The target was 6-carboxy-5,6,7,8-tetrahydropterin synthase from Pseudomonadota.

Target sequence: MKVFKQFTFDVAHQLPDWPGLHGHSYTAEVWFEGPATDGYVVPESLLSEQVEAVRERLDHSYLNEYIELPTSENIARWIWDQLRPKGPLIRVRVFRGSIGFGVEMDLDDAKAEGRA

Starting nanobody, numbered sequentially along the chain: EVQLVESGGGLVQAGGSLRLSCAASGFTLSDFDVTWYRQAPGKEREWVAAIFKSDSIFYADSVKGRFTISRDNSKNTVYLQMNSLKPEDTAVYYCNVNGEDSGGRYVDYWGQGTQVTVSS

All structures and effects on binding described here were computed rather than measured, and may be mistaken.

## Trial 1: Positions 35, 50 and 98

Three replacements were made in the binder: T to W at position 35, A to Y at position 50 and N to W at position 98. The variant came out far behind in the prediction. These residues, one from each CDR, had converged on the target's L21: T35 lay against it, A50 grazed it and N98 hydrogen-bonded to its backbone. The variant could not be placed reliably. Three large rings probably overcrowded the space around L21, although their separate effects were unknown.

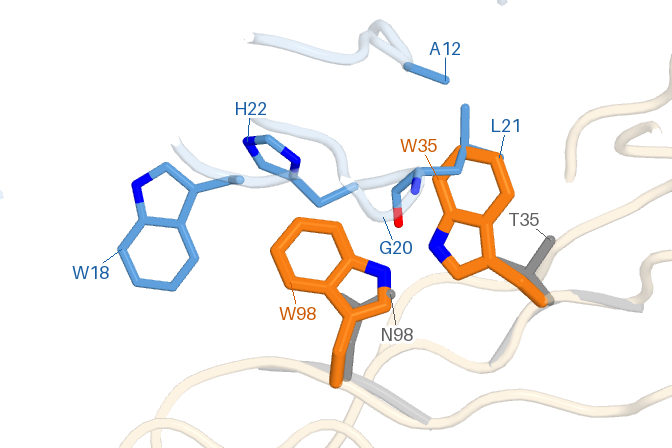
N to W at position 98 and T to W at position 35, overlaid on the earlier pose near target W18, G20 and L21, with old side chains gray, new ones orange and target residues blue. Each close-up shows one of several predicted models, with close polar atoms joined by dashes; some don't hold up in repeat predictions, and the text doesn't count them.

## Trial 2: Position 52

With F to Y at position 52 in CDR2, the nanobody was expected to be a weaker binder. F52 had rested against the target's A12, H22 and G23, whereas the tyrosine variant had no dependable pose. Tyrosine adds only a hydroxyl, so the site may have lacked either room or a hydrogen-bonding partner for that group.

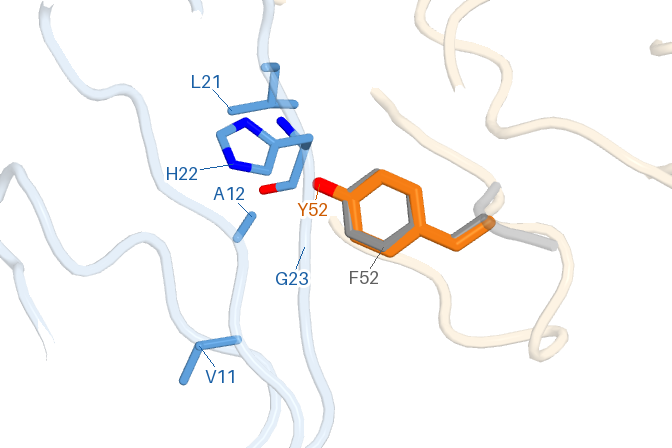
F to Y at position 52, overlaid on the earlier pose beside target A12, H22 and G23.

## Trial 3: Positions 53 and 58

K to I at position 53 and F to W at position 58, both in CDR2, came out ahead in the prediction and gave a new parent sequence. Position 53 made no lasting contact in either form. W58 covered the same target residues as F58 had: D10, V11, A12, H60 and S61. Elsewhere, the binder's N98 settled against target G20 and its Y106 gained a hydrogen bond to the G20 backbone, while its S56 lost one to target D10. The broader ring may have filled its patch better, but neither replacement could be credited alone.

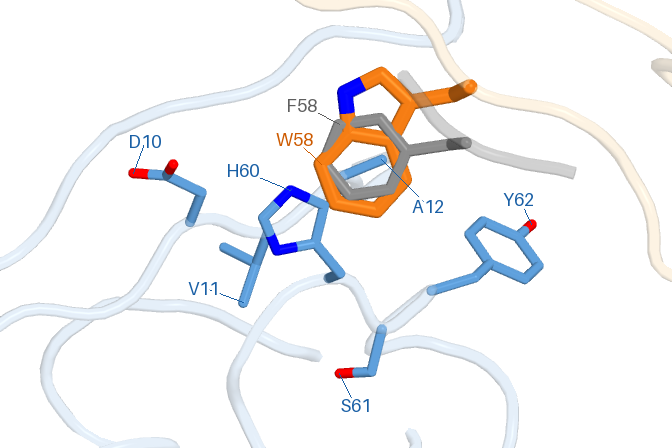
F to W at position 58, with target D10, V11, A12, H60, S61 and Y62.

## Trial 4: Position 52

Replacing F with L at position 52 gave what was expected to be a much weaker binder. In the parent sequence, F52 lay against the target's A12, L21, H22 and G23; with leucine, no convincing complex emerged. Together with the tyrosine result, this suggested that the site favored a flat, wholly nonpolar ring, and that hydrophobicity alone was insufficient.

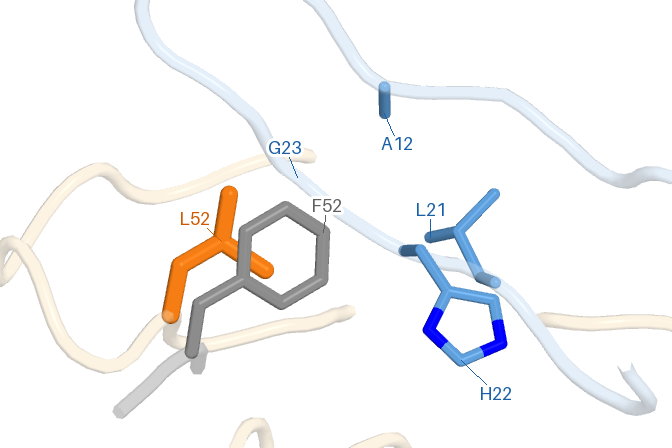
F to L at position 52, among target A12, L21, H22 and G23.

## Trial 5: Position 96

N to R at position 96, at the base of CDR3, fell far behind in the prediction. N96 had only brushed the target's G20, and the arginine variant's placement was uncertain. A light contact need not mean spare room: a long, charged side chain may have been hard to accommodate so near the target loop.

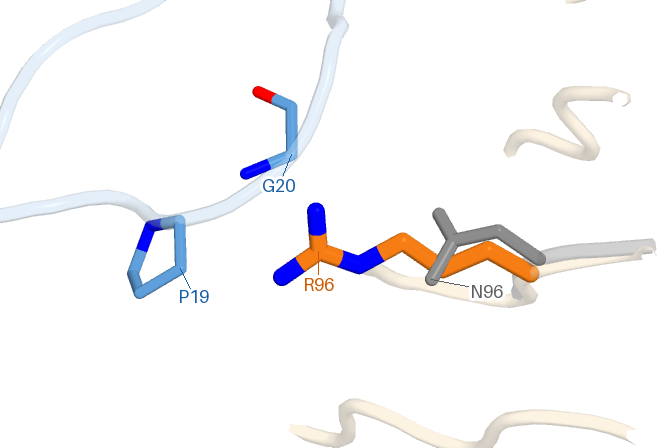
N to R at position 96, near target P19 and G20.

## Trial 6: Position 108

A stronger binder was expected from D to E at position 108 in CDR3, and this variant became the parent sequence. D108 had made no persistent contact, while E108, longer by one methylene, just reached the target's P19 and G20. The binder's I57 also gained a backbone hydrogen bond to target H60, and its Y37 lost one to the backbone of target L21. The benefit may have come from the added reach or from a small adjustment across the interface.

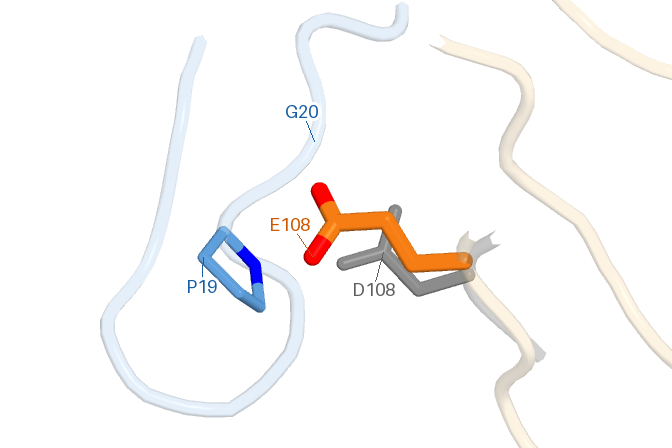
D to E at position 108, near target P19 and G20.

## Trial 7: Positions 35, 57 and 106

This trial combined T to P at position 35, I to Y at position 57 and Y to R at position 106. The prediction put it far behind the parent sequence. The original residues had all met the target: T35 at L21, I57 through its backbone bond to H60, and Y106 against W18 and P19, with a hydrogen bond to the G20 backbone. No reliable pose remained. Proline could have distorted the binder's strand, and arginine could have fitted the ring-lined patch poorly, but the causes were not separable.

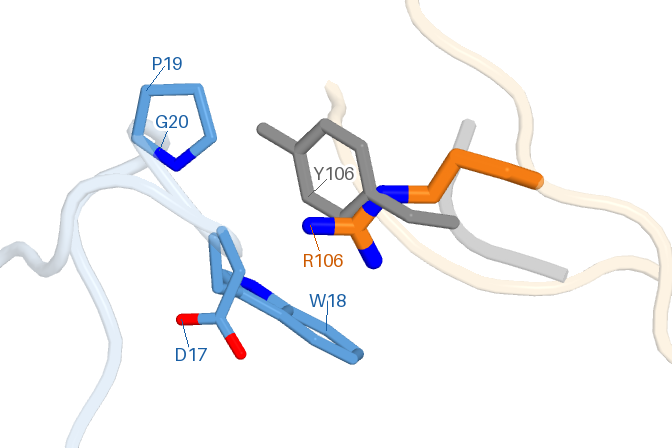
Y to R at position 106, overlaid on the earlier pose by target W18, P19 and G20.

## Trial 8: Positions 54, 55 and 58

S to D at position 54, D to G at position 55 and W to F at position 58 together came out about level in the prediction, so the parent sequence was kept. Positions 54 and 55 did not engage the target before or after. F58 retained target D10, V11, A12 and H60 but lost S61, and the backbone bond from binder I57 to H60 disappeared. Either aromatic ring therefore seemed serviceable, unless the other replacements masked a difference.

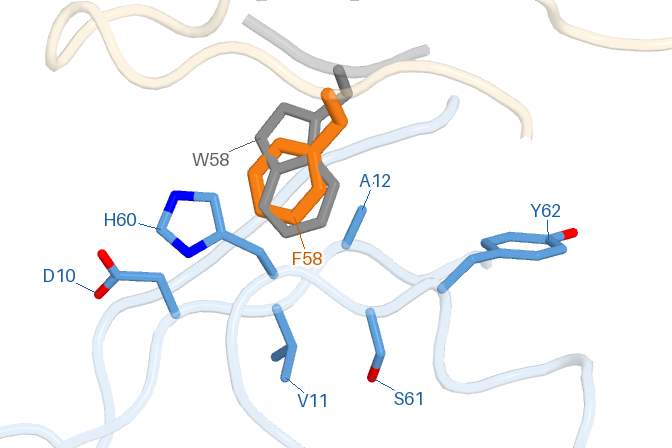
W to F at position 58, with target D10, V11, A12, H60 and S61.

## Trial 9: Position 32

F to Y at position 32 in CDR1 left predicted binding essentially unchanged and was not carried forward. Neither ring made a sustained contact with the target. The added hydroxyl that had been costly at binder position 52 was apparently harmless away from the contact surface.

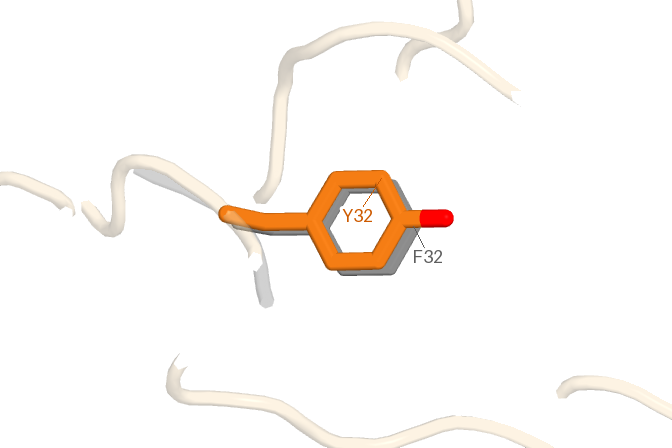
F to Y at position 32, with no target residue close enough to be drawn.

## Trial 10: Position 33

The variant with D to N at position 33 in CDR1 came out ahead in the prediction and took over as the parent sequence. D33 had lightly touched the target's L21 and H22; N33 did the same and also grazed W18. Asparagine keeps nearly the same shape without the charge, which may have made it easier to shield from water beside these largely nonpolar neighbors.

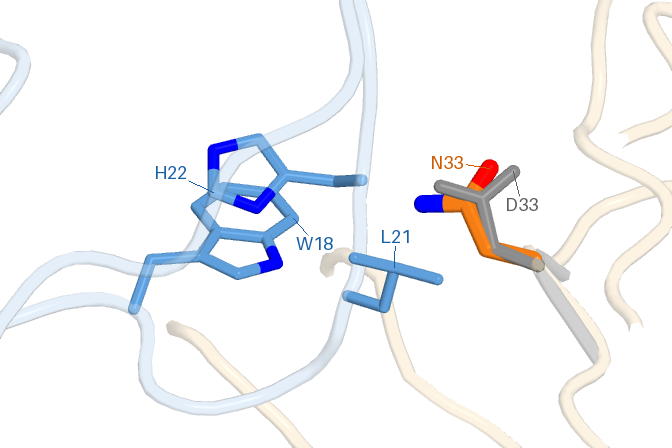
D to N at position 33, beside target W18, L21 and H22.

## Trial 11: Positions 52 and 100

Pairing F to I at position 52 with E to D at position 100 was expected to yield a far weaker binder. F52 had contacted the target's A12, L21, H22 and G23, and E100 in CDR3 had leaned on its W18. The variant found no trustworthy placement. Loss of the ring at position 52 was a plausible cause, given the leucine result, though the shorter acid at position 100 could have contributed.

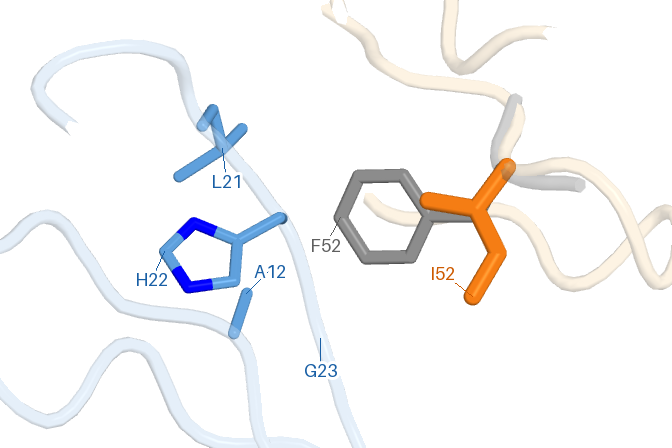
F to I at position 52, overlaid on the earlier pose among target A12, L21, H22 and G23.

## Trial 12: Position 106

On its own, Y to N at position 106 in CDR3 came out far behind in the prediction. Y106 had combined contact with the target's W18 and P19 with a hydrogen bond to the G20 backbone, and without it the pose was unresolved. Asparagine can form hydrogen bonds, but it probably lacked the reach and broad ring face needed to do both jobs.

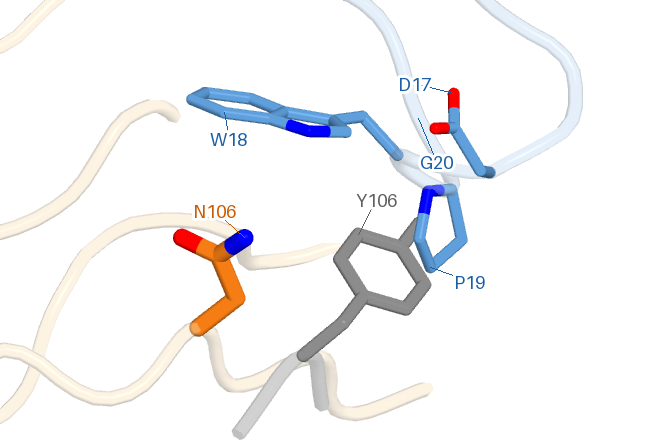
Y to N at position 106, by target D17, W18, P19 and G20.

## Trial 13: Position 108

Changing E back to D at position 108 produced what was expected to be a weaker binder. The shorter side chain lost the light contact with the target's P19 and G20. This agreed with trial 6 and, since both residues carry the same charge, pointed to length as the useful property.

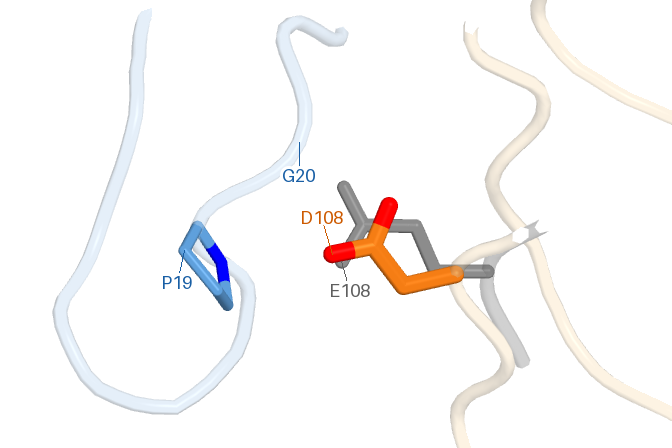
E to D at position 108, near target P19 and G20.

## Trial 14: Position 58

W to V at position 58 finished far behind in the prediction. W58 had spanned the target's D10, V11, A12, H60 and S61, while the valine variant could not be docked with any certainty. Phenylalanine had covered most or all of this patch, so the likely requirement was a broad side chain that could bridge its two stretches of target chain.

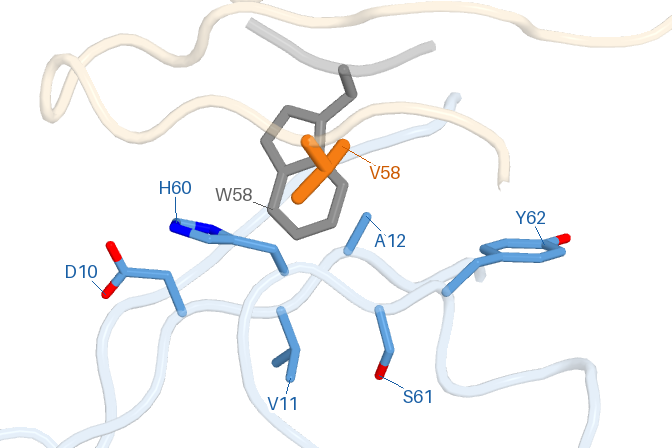
W to V at position 58, with target D10, V11, A12, H60 and S61.

## Trial 15: Positions 53, 103 and 105

I to E at position 53 in CDR2 was combined with G to S at position 103 and R to G at position 105 in CDR3. The result was expected to be a stronger binder and became the parent sequence. None of these positions held a steady contact with the target before or after, so the contacts did not explain the gain. A more negative net charge or altered loop flexibility were possible reasons.

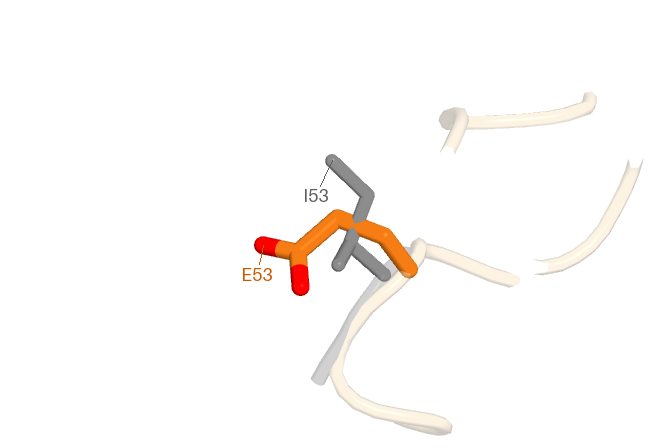
I to E at position 53, with no target residue near enough to be shown.

## Trial 16: Positions 99 and 106

With G to T at position 99 and Y to H at position 106, the design came out far behind in the prediction. The binder shifted on the target. Its G99 had grazed target W18, whereas T99 lay against the target's I99. H106 still contacted W18 and hydrogen-bonded to it, but lost tyrosine's contacts with target P19 and G20. Either the smaller ring or the added bulk in place of glycine could have displaced CDR3.

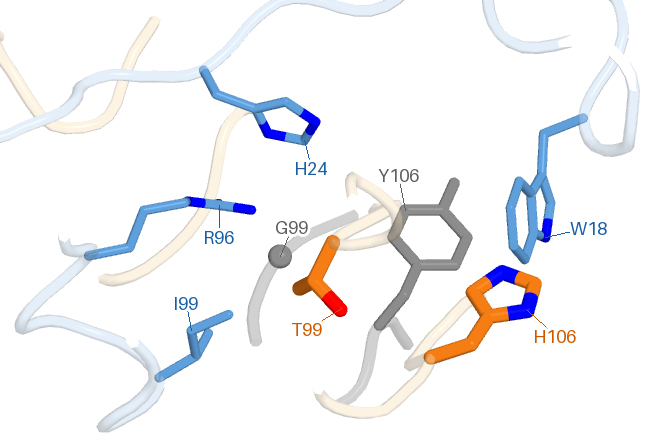
Y to H at position 106 and G to T at position 99, with the old binder laid onto the new pose near target W18, H24, R96 and I99.

## Trial 17: Positions 100 and 106

A much weaker binder was expected from E to T at position 100 together with Y to M at position 106. Both new residues still lay against the target's W18, but M106 lacked the P19 contact and the hydrogen bond to the G20 backbone. The binder's Y37 bonded to the backbone of target L21, which did not make up the difference. The lost contacts suggested that tyrosine was the greater loss, although the replacements were not tested separately.

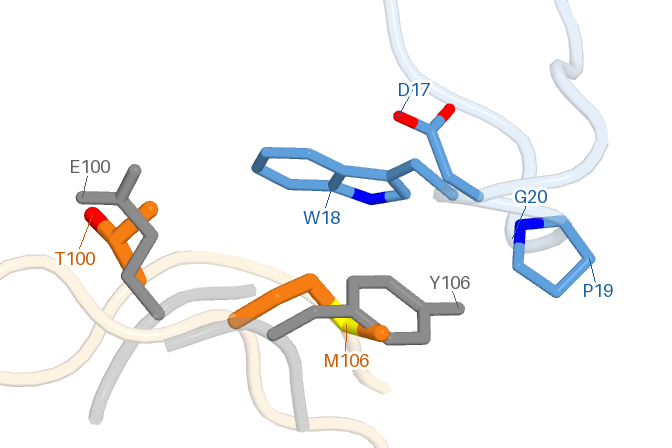
Y to M at position 106 and E to T at position 100, by target W18, P19 and G20.

## Trial 18: Position 108

E to P at position 108 landed far behind in the prediction. E108 had just reached the target's P19 and G20, and the proline variant had no credible pose. Beyond giving up that reach, as aspartate had, proline restricts the backbone and removes its amide hydrogen, which may have distorted the base of CDR3.

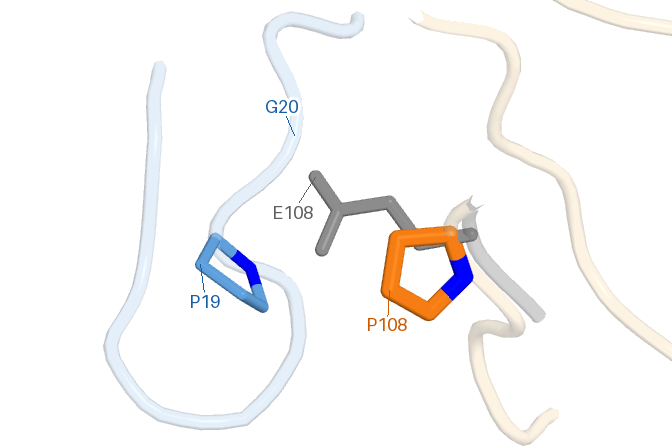
E to P at position 108, overlaid on the earlier pose near target P19 and G20.

## What the predictions favored

The best design was the parent sequence established in trial 15: EVQLVESGGGLVQAGGSLRLSCAASGFTLSDFNVTWYRQAPGKEREWVAAIFESDSIWYADSVKGRFTISRDNSKNTVYLQMNSLKPEDTAVYYCNVNGEDSSGGYVEYWGQGTQVTVSS

It carried N33, E53, W58, S103, G105 and E108 in place of the starting residues. It came out far ahead of the starting nanobody in the prediction, with a confidently modelled interface.

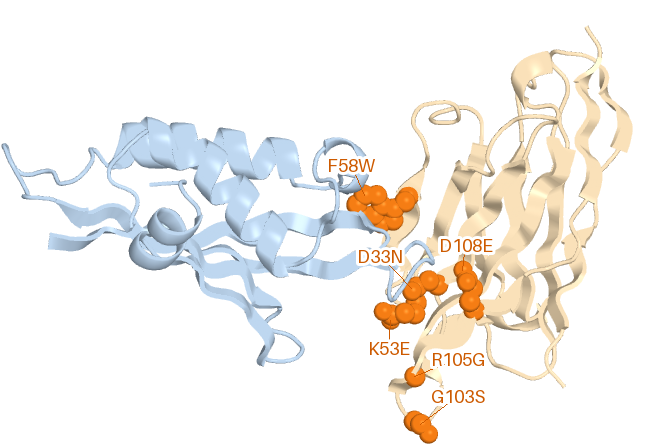
The whole final complex, with the target pale blue, the binder pale orange and side chains that differ from the start as orange spheres.

The predictions favored three aromatic anchors on the binder. Position 52 did best with phenylalanine against target A12, L21, H22 and G23. Position 58 called for a broad ring, tryptophan or phenylalanine, over target D10 to A12, H60 and S61. Position 106 did best with tyrosine, which covered target W18 and P19 and hydrogen-bonded to the G20 backbone.

Around these anchors, the binder's T35 and framework W47 flanked target L21, and W47 also met target Y62. Binder N98 touched target G20 and hydrogen-bonded to W18 and the L21 backbone, while binder E100 rested on W18 and Y37 bonded to target Q14. At the margins of the binder's interface, the predictions preferred neutral asparagine to aspartate at position 33, and the longer glutamate at position 108. Binder D61 remained near the like-charged target E65, a possible repulsion that went untested.

On the binder, the predictions argued against a hydroxyl on the ring at position 52, smaller or aliphatic residues at the anchors, arginine at position 96 and proline at position 108. Crowding target L21 with several large rings at once was also disfavored.